An antibody Fv against a carboxypeptidase regulatory-like domain

The target was a carboxypeptidase regulatory-like domain-containing protein from a Lentimicrobiaceae bacterium, possibly one domain of it: MRKLRTFALSLIMLSFVSCNPIEYDMFGTIEGTVLDYGTNKPLEYVSVQLSPGGKNMTTSYDGKFIFEELDANQYSLTVQKNDYETNMKTVNVIASETSSVTITMKKKNY

The starting Fv follows, its heavy (H:) and light (L:) chains each numbered sequentially, while target residues carry no prefix: VH: QVQLKQSDAELVKPGASVKISCKASGYTLTRSYLHWVKQKPEQGLDWIGYIYPSVGGTKYNEKFKDKVTLTADKSSSTASMHLNSLTSEDSAVYFCKRQSQSQDYWGQGTTLTVSS VL: DILMTQSHKFMSTSVGDRVSITCKASQDISNPLAWYQQKPGRSPKVLIYSATNRHTGVPDRFTGSGSGTDFTLTISNVQSEDLTDYFCQQYLDPHLTFGVGTKLELK

Predicted complex (target, then binder):
Amino acid sequence: MRKLRTFALSLIMLSFVSCNPIEYDMFGTIEGTVLDYGTNKPLEYVSVQLSPGGKNMTTSYDGKFIFEELDANQYSLTVQKNDYETNMKTVNVIASETSSVTITMKKKNY
Amino acid sequence: QVQLKQSDAELVKPGASVKISCKASGYTLTRSYLHWVKQKPEQGLDWIGYIYPSVGGTKYNEKFKDKVTLTADKSSSTASMHLNSLTSEDSAVYFCKRQSQSQDYWGQGTTLTVSS
Amino acid sequence: DILMTQSHKFMSTSVGDRVSITCKASQDISNPLAWYQQKPGRSPKVLIYSATNRHTGVPDRFTGSGSGTDFTLTISNVQSEDLTDYFCQQYLDPHLTFGVGTKLELK
Repeated sequence: MRKLRTFALSLIMLSFVSCNPIEYDMFGTIEGTVLDYGTNKPLEYVSVQLSPGGKNMTTSYDGKFIFEELDANQYSLTVQKNDYETNMKTVNVIASETSSVTITMKKKNY
Repeated sequence: QVQLKQSDAELVKPGASVKISCKASGYTLTRSYLHWVKQKPEQGLDWIGYIYPSVGGTKYNEKFKDKVTLTADKSSSTASMHLNSLTSEDSAVYFCKRQSQSQDYWGQGTTLTVSS
Repeated sequence: DILMTQSHKFMSTSVGDRVSITCKASQDISNPLAWYQQKPGRSPKVLIYSATNRHTGVPDRFTGSGSGTDFTLTISNVQSEDLTDYFCQQYLDPHLTFGVGTKLELK
């Protein structure tokens, strides 16, 4: 639900007499949890890399991460942790919405 | 504005114990890993351990596990590192650092001198 | 432990030159790698994070490159204030490990 800001702002100003303006949020959010494949327990300290944009986060103690203020787009999340196989997941971000994902990681075989 | 302010330099005798503190301001202490790092002159940096203050979860470098105890006090936004049984090998500058995307939050360092 | 190796403890250069400092990881770390500048008596100052991202306020003459195991910090047009210590750090694993550092000196 995205509109041209210049045109929409002009229309909103003209209609303030009759109702409240609608706020448009051009940004979306990704939130997620990383789990161990074998135990299904949260994985802390996982590197989560977002592409495009180059943002990076580390999962918290409960395995959670969040990326805010994202343009609507298709993104790739790459998750990395020492002794685990790298994994990747594609997420579509929609303006004004939160996309929730769960990513699992397998320990490397020796 | 995020800052990590460490306690003042310490001069202590061998065999004593010391507490080095790291007070956070400008952010919520409980939402980040806090690392501790040792630096001796002319040597590289050694990772000591981390604490996750909201739950008190810790992880230690095996090299320091019998030397160091990490704690945090959420009400004062202060993390502390306790070093025991001090020797001259413990003389160093100690840093706290917050884990972040940009790796940019370091305390100013606390110099510990262990001397007779 | 992930070992970080900087092969040169000292490098000589002149103001205006281009210098490259290398860092090797003992295993593939992808791009969670930081480059720091440290002046005597001060805490480390981050220059580059995620291998290639320049930290806010860091001059354009500092460039990070590489991924996996081989990483490079390049300083173009070296200034006198750049003649200090530089080291890398991996943060893929929570057991942080650091290169021993490279001191950049005047030729």

All structures and binding effects described here were model predictions, not experimental findings.

The first mutant, H:S102→D, made no real difference in silico and was not kept. Neither serine nor aspartate held a steady target contact from this CDR-H3 position, so the added charge apparently had no partner.

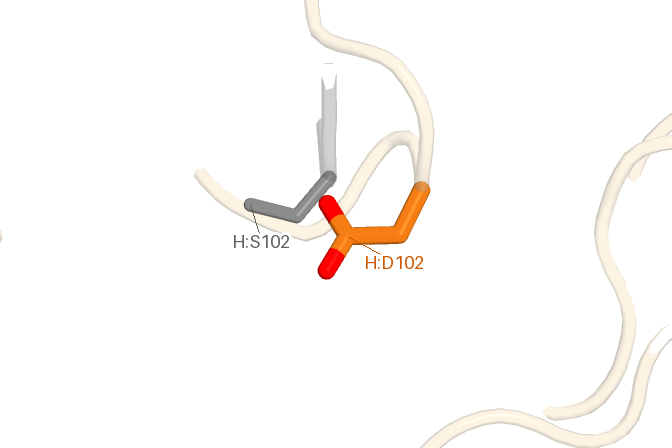
H:S102→D is shown with the old side chain gray and the new one orange; target residues, blue in the close-ups, are too distant to appear here. The close-ups each come from a single predicted structure, whose polar contacts are dashed; the discussion ignores those that don't recur across predictions.

L:N53→G, in CDR-L2, was computed to be unfavorable and was dropped. Asparagine had hydrogen-bonded to the backbone of G54, which glycine, lacking a side chain, did not reach. H:Q99 also lost its bond to Y45, and new packing around Q80, K81 and N82 evidently did not compensate.

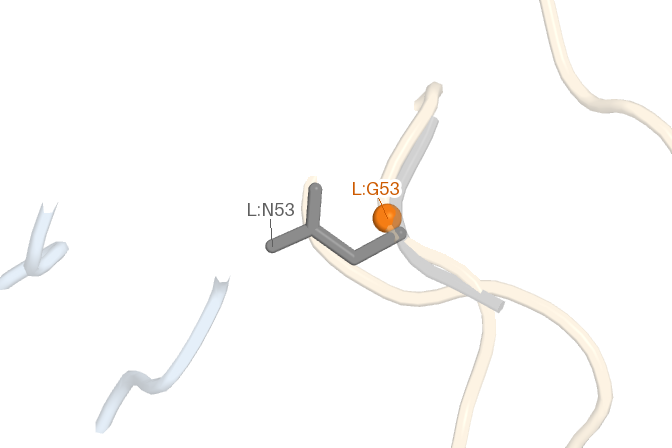
L:N53→G is shown with the old binder laid onto the new pose and no target residue in range.

H:Y50→E brought a large predicted loss. This CDR-H2 tyrosine had hydrogen-bonded to E44, and with glutamate the model could not place the binder reliably. Setting one carboxylate beside another was a plausible cause, as was losing the ring. The starting design stayed.

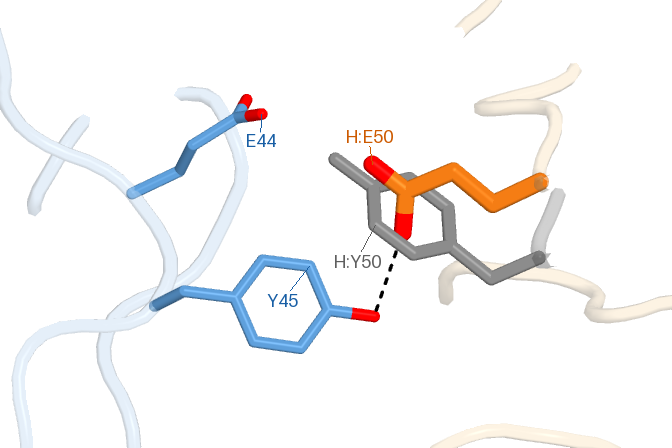
H:Y50→E is shown with target E44 and Y45.

H:G57→P + H:Q101→G + L:S30→Y outperformed the start in silico and became the best design so far. In CDR-H2, proline rested against Y61, which glycine had only grazed. In CDR-H3, glycine gave up the glutamine's packing against N56, while the neighboring H:S102 backbone gained a hydrogen bond to that residue. In CDR-L1, serine had bonded to Q80; the longer tyrosine lay against Q80 and reached on to hydrogen-bond with K108 and the Y84 backbone. No replacement could be credited alone.

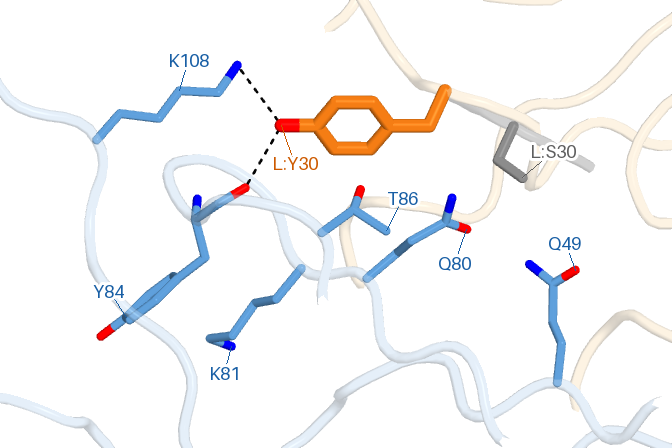
L:S30→Y is shown with target Q80, Y84, K108 and their neighbors.

H:Y52→R + H:S100→G + L:L92→G was far less likely to bind, by the model, and was discarded. The CDR-H2 tyrosine had covered S60 and Y61, the CDR-H3 serine had brushed N56, and the CDR-L3 leucine had lain across Q80, K81 and N82. No dependable pose emerged. Removing packing at separate sites may have been too much, though the blame could not be apportioned.

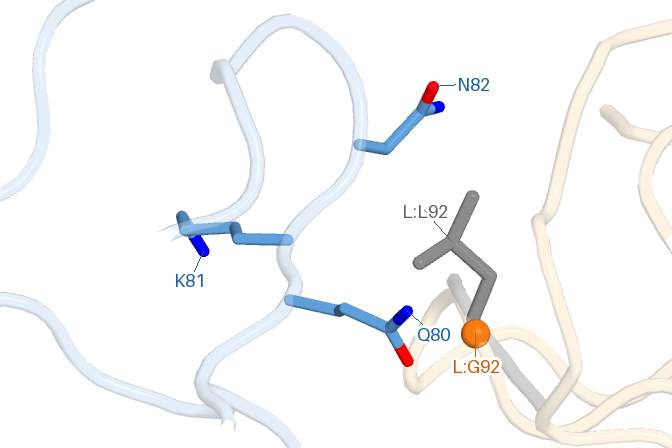
L:L92→G is laid onto the earlier pose, beside target Q80, K81 and N82.

H:Y33→N + L:Y49→F + L:Y91→R underperformed badly in silico and was also set aside. H:Y33, in CDR-H1, had spanned Y45, T58 and S60 while bonding to E44 and the T59 backbone. Framework residue L:Y49 had lain against G54 and bonded to its backbone, and L:Y91, in CDR-L3, had skimmed Y45 and N56. The mutant's placement was uncertain, but asparagine would cover less surface, phenylalanine lacks the hydroxyl, and arginine adds a charge.

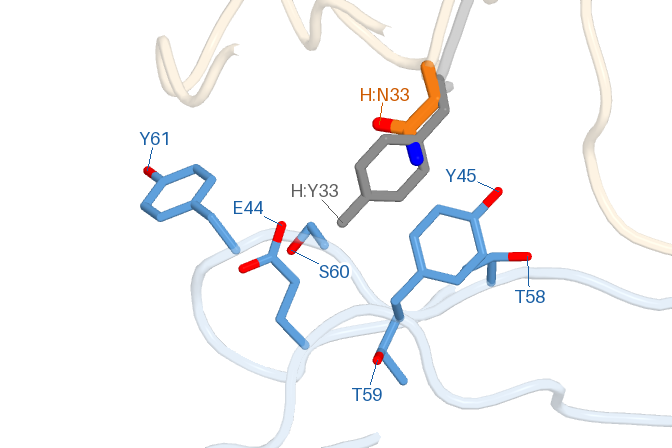
H:Y33→N is laid onto the earlier pose, with target E44, Y45 and T58 through Y61.

H:Y52→I gave a predicted gain and was carried forward. Isoleucine made only light contact with S60 and Y61, less than tyrosine had, so the benefit probably arose nearby. H:R31 gained a salt bridge with D62 and a backbone hydrogen bond to S60, and the H:S100 backbone bonded to N56. The smaller side chain may have let the loops settle differently, although the bonds from H:H35 to Y45 and H:Y50 to E44 were lost.

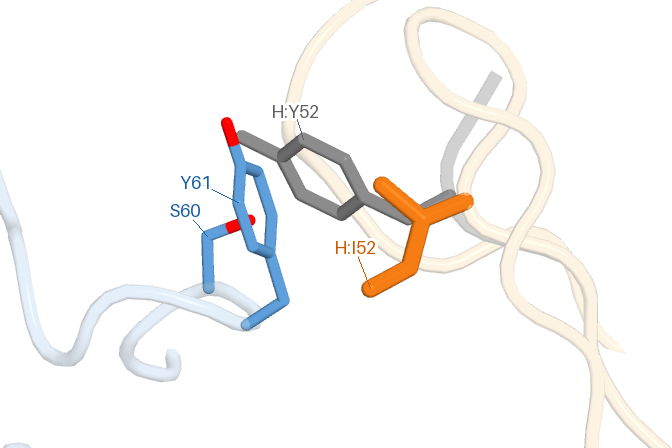
H:Y52→I is shown with target S60 and Y61.

L:P32→L, in CDR-L1, was computed to be favorable and joined the best design so far. Proline had only brushed S47, Q49 and Q80, whereas leucine sat against S47, plausibly filling space over that small strand residue. L:S50 gained a hydrogen bond to Q49, while L:Y30 lost its bond to the Y84 backbone.

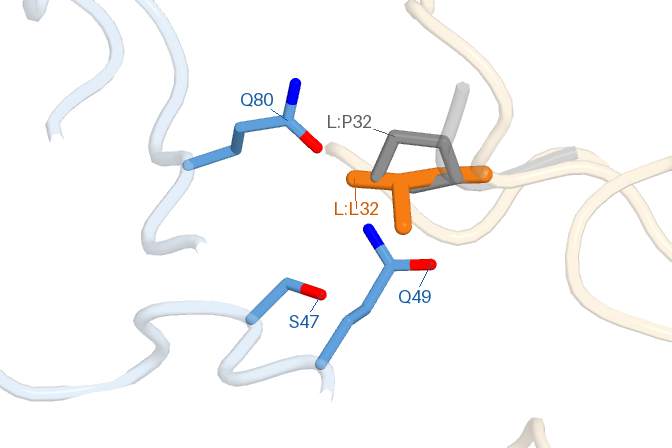
L:P32→L is shown with target S47, Q49 and Q80.

H:Y33→F + H:G101→A + L:L32→N was less likely to bind, by the model, and was not adopted. Phenylalanine kept much of the tyrosine's packing but lost its bonds to the Y45 and T59 backbones. Alanine, like glycine, hardly met N56. Asparagine traded leucine's packing for hydrogen bonds to S47 and Q80, while H:Q99 lost its bond to T58 and H:S100 its bond to N56. New polar contacts need not pay, since they must replace bonds to water.

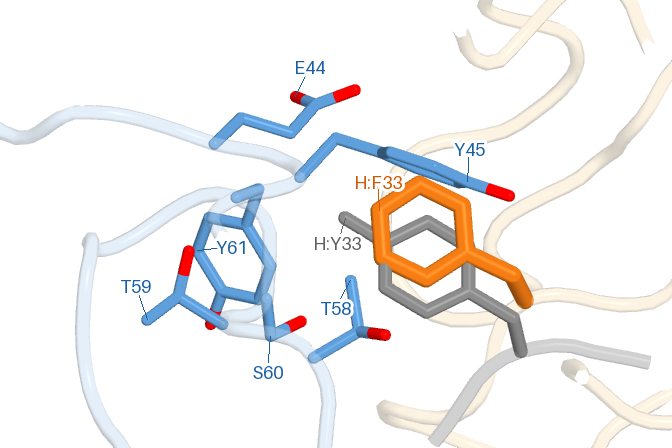
H:Y33→F is shown with target E44, Y45 and T58 through Y61.

A predicted loss followed from H:R31→W, which was rejected. Tryptophan leaned against S60, but this CDR-H1 position lost both its backbone bond to S60 and its salt bridge with D62. A positive charge seemed to suit this acidic spot better than a large ring.

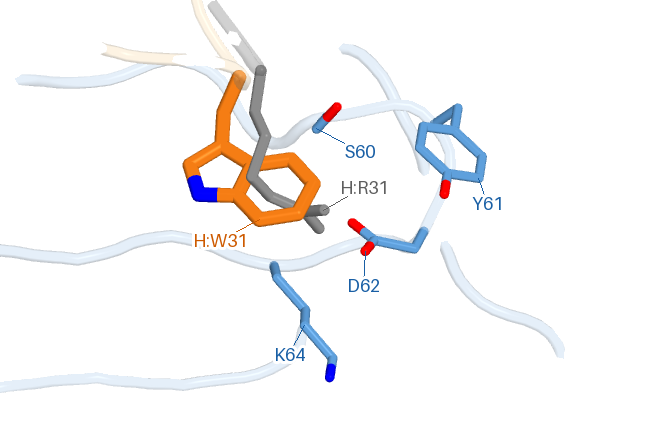
H:R31→W is shown with target S60, Y61, D62 and K64.

H:Y33→F alone was computed to be about neutral, and tyrosine stayed. The ring still covered Y45, T58, T59 and S60. The hydroxyl's backbone bonds vanished while H:Y50 regained its bond to E44, so the hydroxyl looked dispensable. The earlier combined loss therefore probably involved H:G101→A, L:L32→N or both.

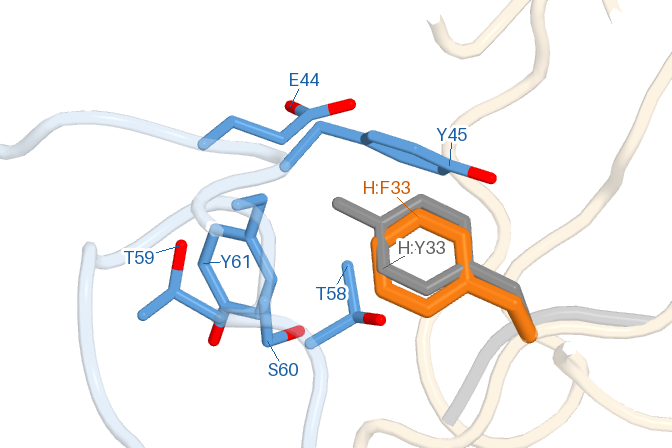
H:Y33→F is shown beside target Y45, T58, T59, S60 and their neighbors.

H:Y33→L underperformed in silico and was dropped. Of the surface tyrosine had covered, leucine retained only T58. The binder shifted, and H:H35 lost Y45 while H:I52 lost Y61. Set beside phenylalanine, this suggested that the position needed a broad, flat ring, and that hydrophobicity alone was insufficient.

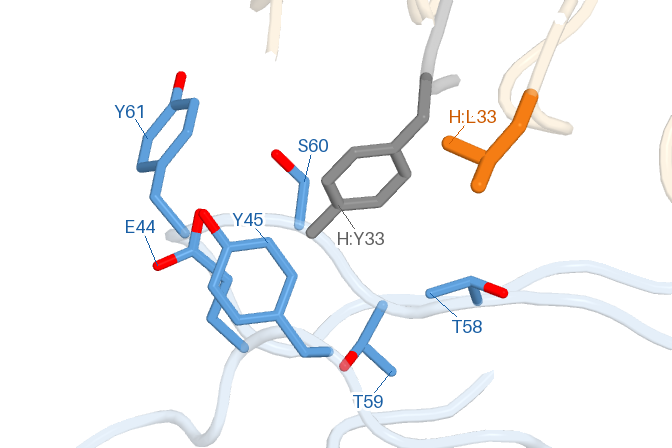
H:Y33→L is shown with target E44, Y45 and T58 through Y61.

With H:I52→W, the prediction was essentially unchanged, so isoleucine remained. Isoleucine by now rested against Y61, and tryptophan covered S60 as well. However, H:R31 lost its bonds to S60 and D62 and paired with E68 instead. As with tyrosine, a ring here seemed to buy packing at the expense of that arginine's hold on S60 and D62.

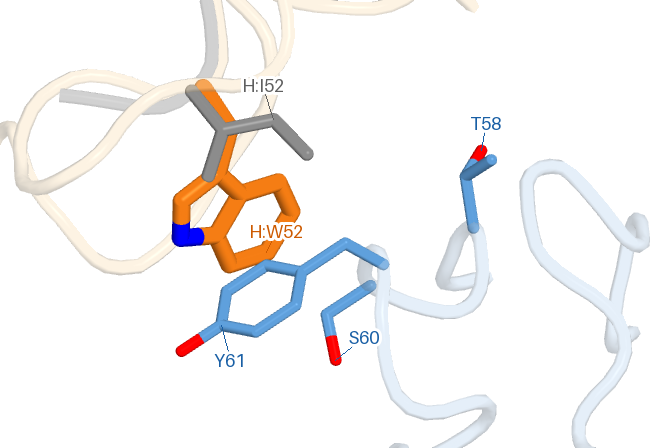
H:I52→W is shown with target T58, S60 and Y61.

L:Q27→F + L:Y30→A + L:L92→T was computed to be strongly unfavorable and was discarded. Glutamine, in CDR-L1, had bonded to N82, tyrosine had engaged Q80 and K108, and leucine had lain against K81 and N82. The model found no trustworthy arrangement for the mutant. All the replacements altered the grip on one patch, suggesting that it mattered without showing which contact mattered most.

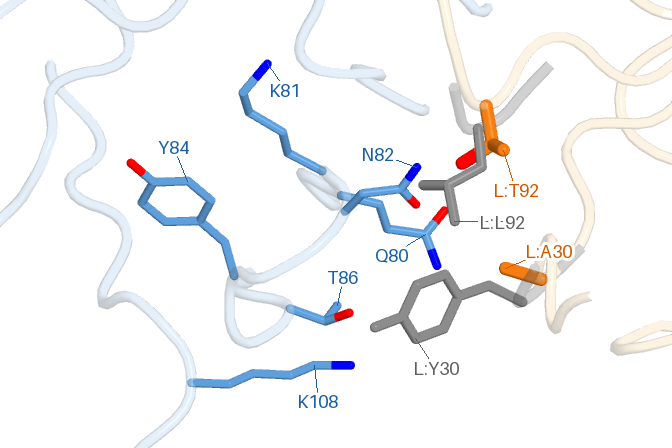
L:L92→T and L:Y30→A are shown with target Q80, K81, N82, K108 and their neighbors.

For H:Y33→L + H:Q99→I + L:L32→I, the predicted loss was large, and the best design so far stood. No reliable pose was obtained. Leucine at H:33 had already been unfavorable alone. In addition, isoleucine could not reproduce the hydrogen bond from H:Q99, in CDR-H3, to T58, and at L:32 its different branching may have fitted S47 less well.

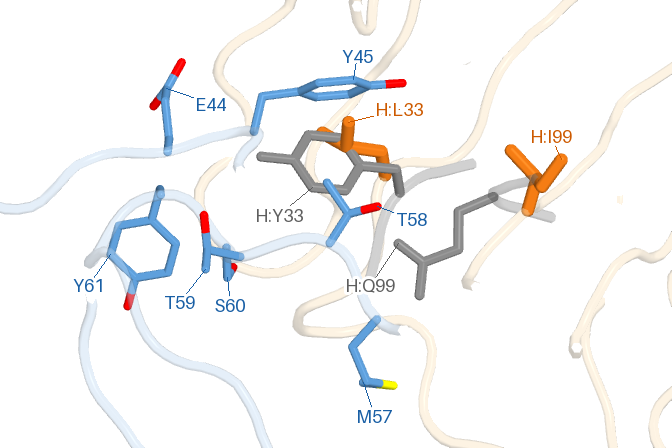
H:Y33→L and H:Q99→I are laid onto the earlier pose, with target Y45, T58 and their neighbors.

L:Y49→L + L:S50→Y + L:L92→F fell far behind in silico and was not kept. Leucine lost the tyrosine's contacts with G54. In CDR-L2, tyrosine exchanged the serine's bond to Q49 for packing against Q49 and N56, and phenylalanine at L:92 added Q80 to K81 and N82. The heavy chain lost bonds to T58 and N56, so the added bulk may have disturbed the fit, though no single cause was isolated.

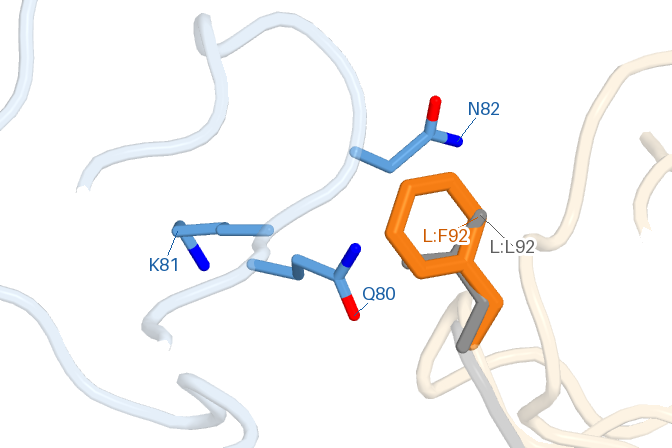
L:L92→F is shown with target Q80, K81 and N82.

The best design overall carried H:Y52→I + H:G57→P + H:Q101→G + L:S30→Y + L:P32→L. It had a confidently modelled interface and was far more likely to bind than the start, by the model: VH: QVQLKQSDAELVKPGASVKISCKASGYTLTRSYLHWVKQKPEQGLDWIGYIIPSVGPTKYNEKFKDKVTLTADKSSSTASMHLNSLTSEDSAVYFCKRQSGSQDYWGQGTTLTVSS VL: DILMTQSHKFMSTSVGDRVSITCKASQDIYNLLAWYQQKPGRSPKVLIYSATNRHTGVPDRFTGSGSGTDFTLTISNVQSEDLTDYFCQQYLDPHLTFGVGTKLELK

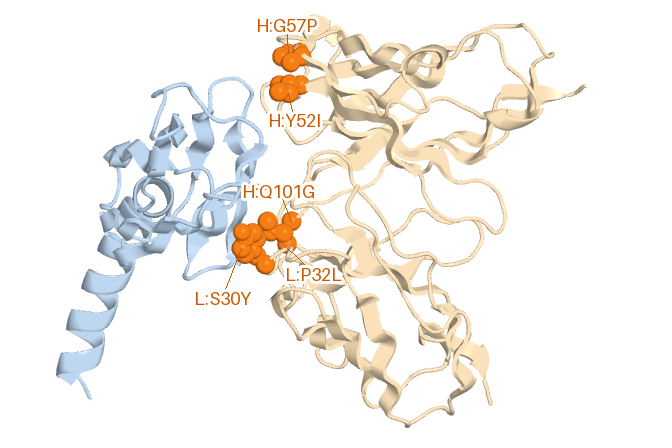
The final complex is shown with the target pale blue, the binder pale orange and the changed side chains as orange spheres.

For this target, the predictions favored an aromatic ring at H:33 over Y45 and T58 through S60, with the hydroxyl optional. They favored arginine at H:31 for D62, isoleucine or tryptophan at H:52 near Y61, and leucine at L:32 over S47. Proline at H:57, glycine at H:101 and tyrosine at L:30 were supported only as a set.

The modelled interface also rested on H:Y50 against Y45, on polar H:Q99, H:S100 and H:S102 along T58 and N56, on L:Y49 at G54, on L:N31 and L:S50 at Q49, and on L:Q27 and L:L92 around N82, although most of these were never tested alone. The predictions argued against glutamate at H:50 beside E44, leucine at H:33, tryptophan at H:31, glycine at L:53, and stripping several established contacts at once.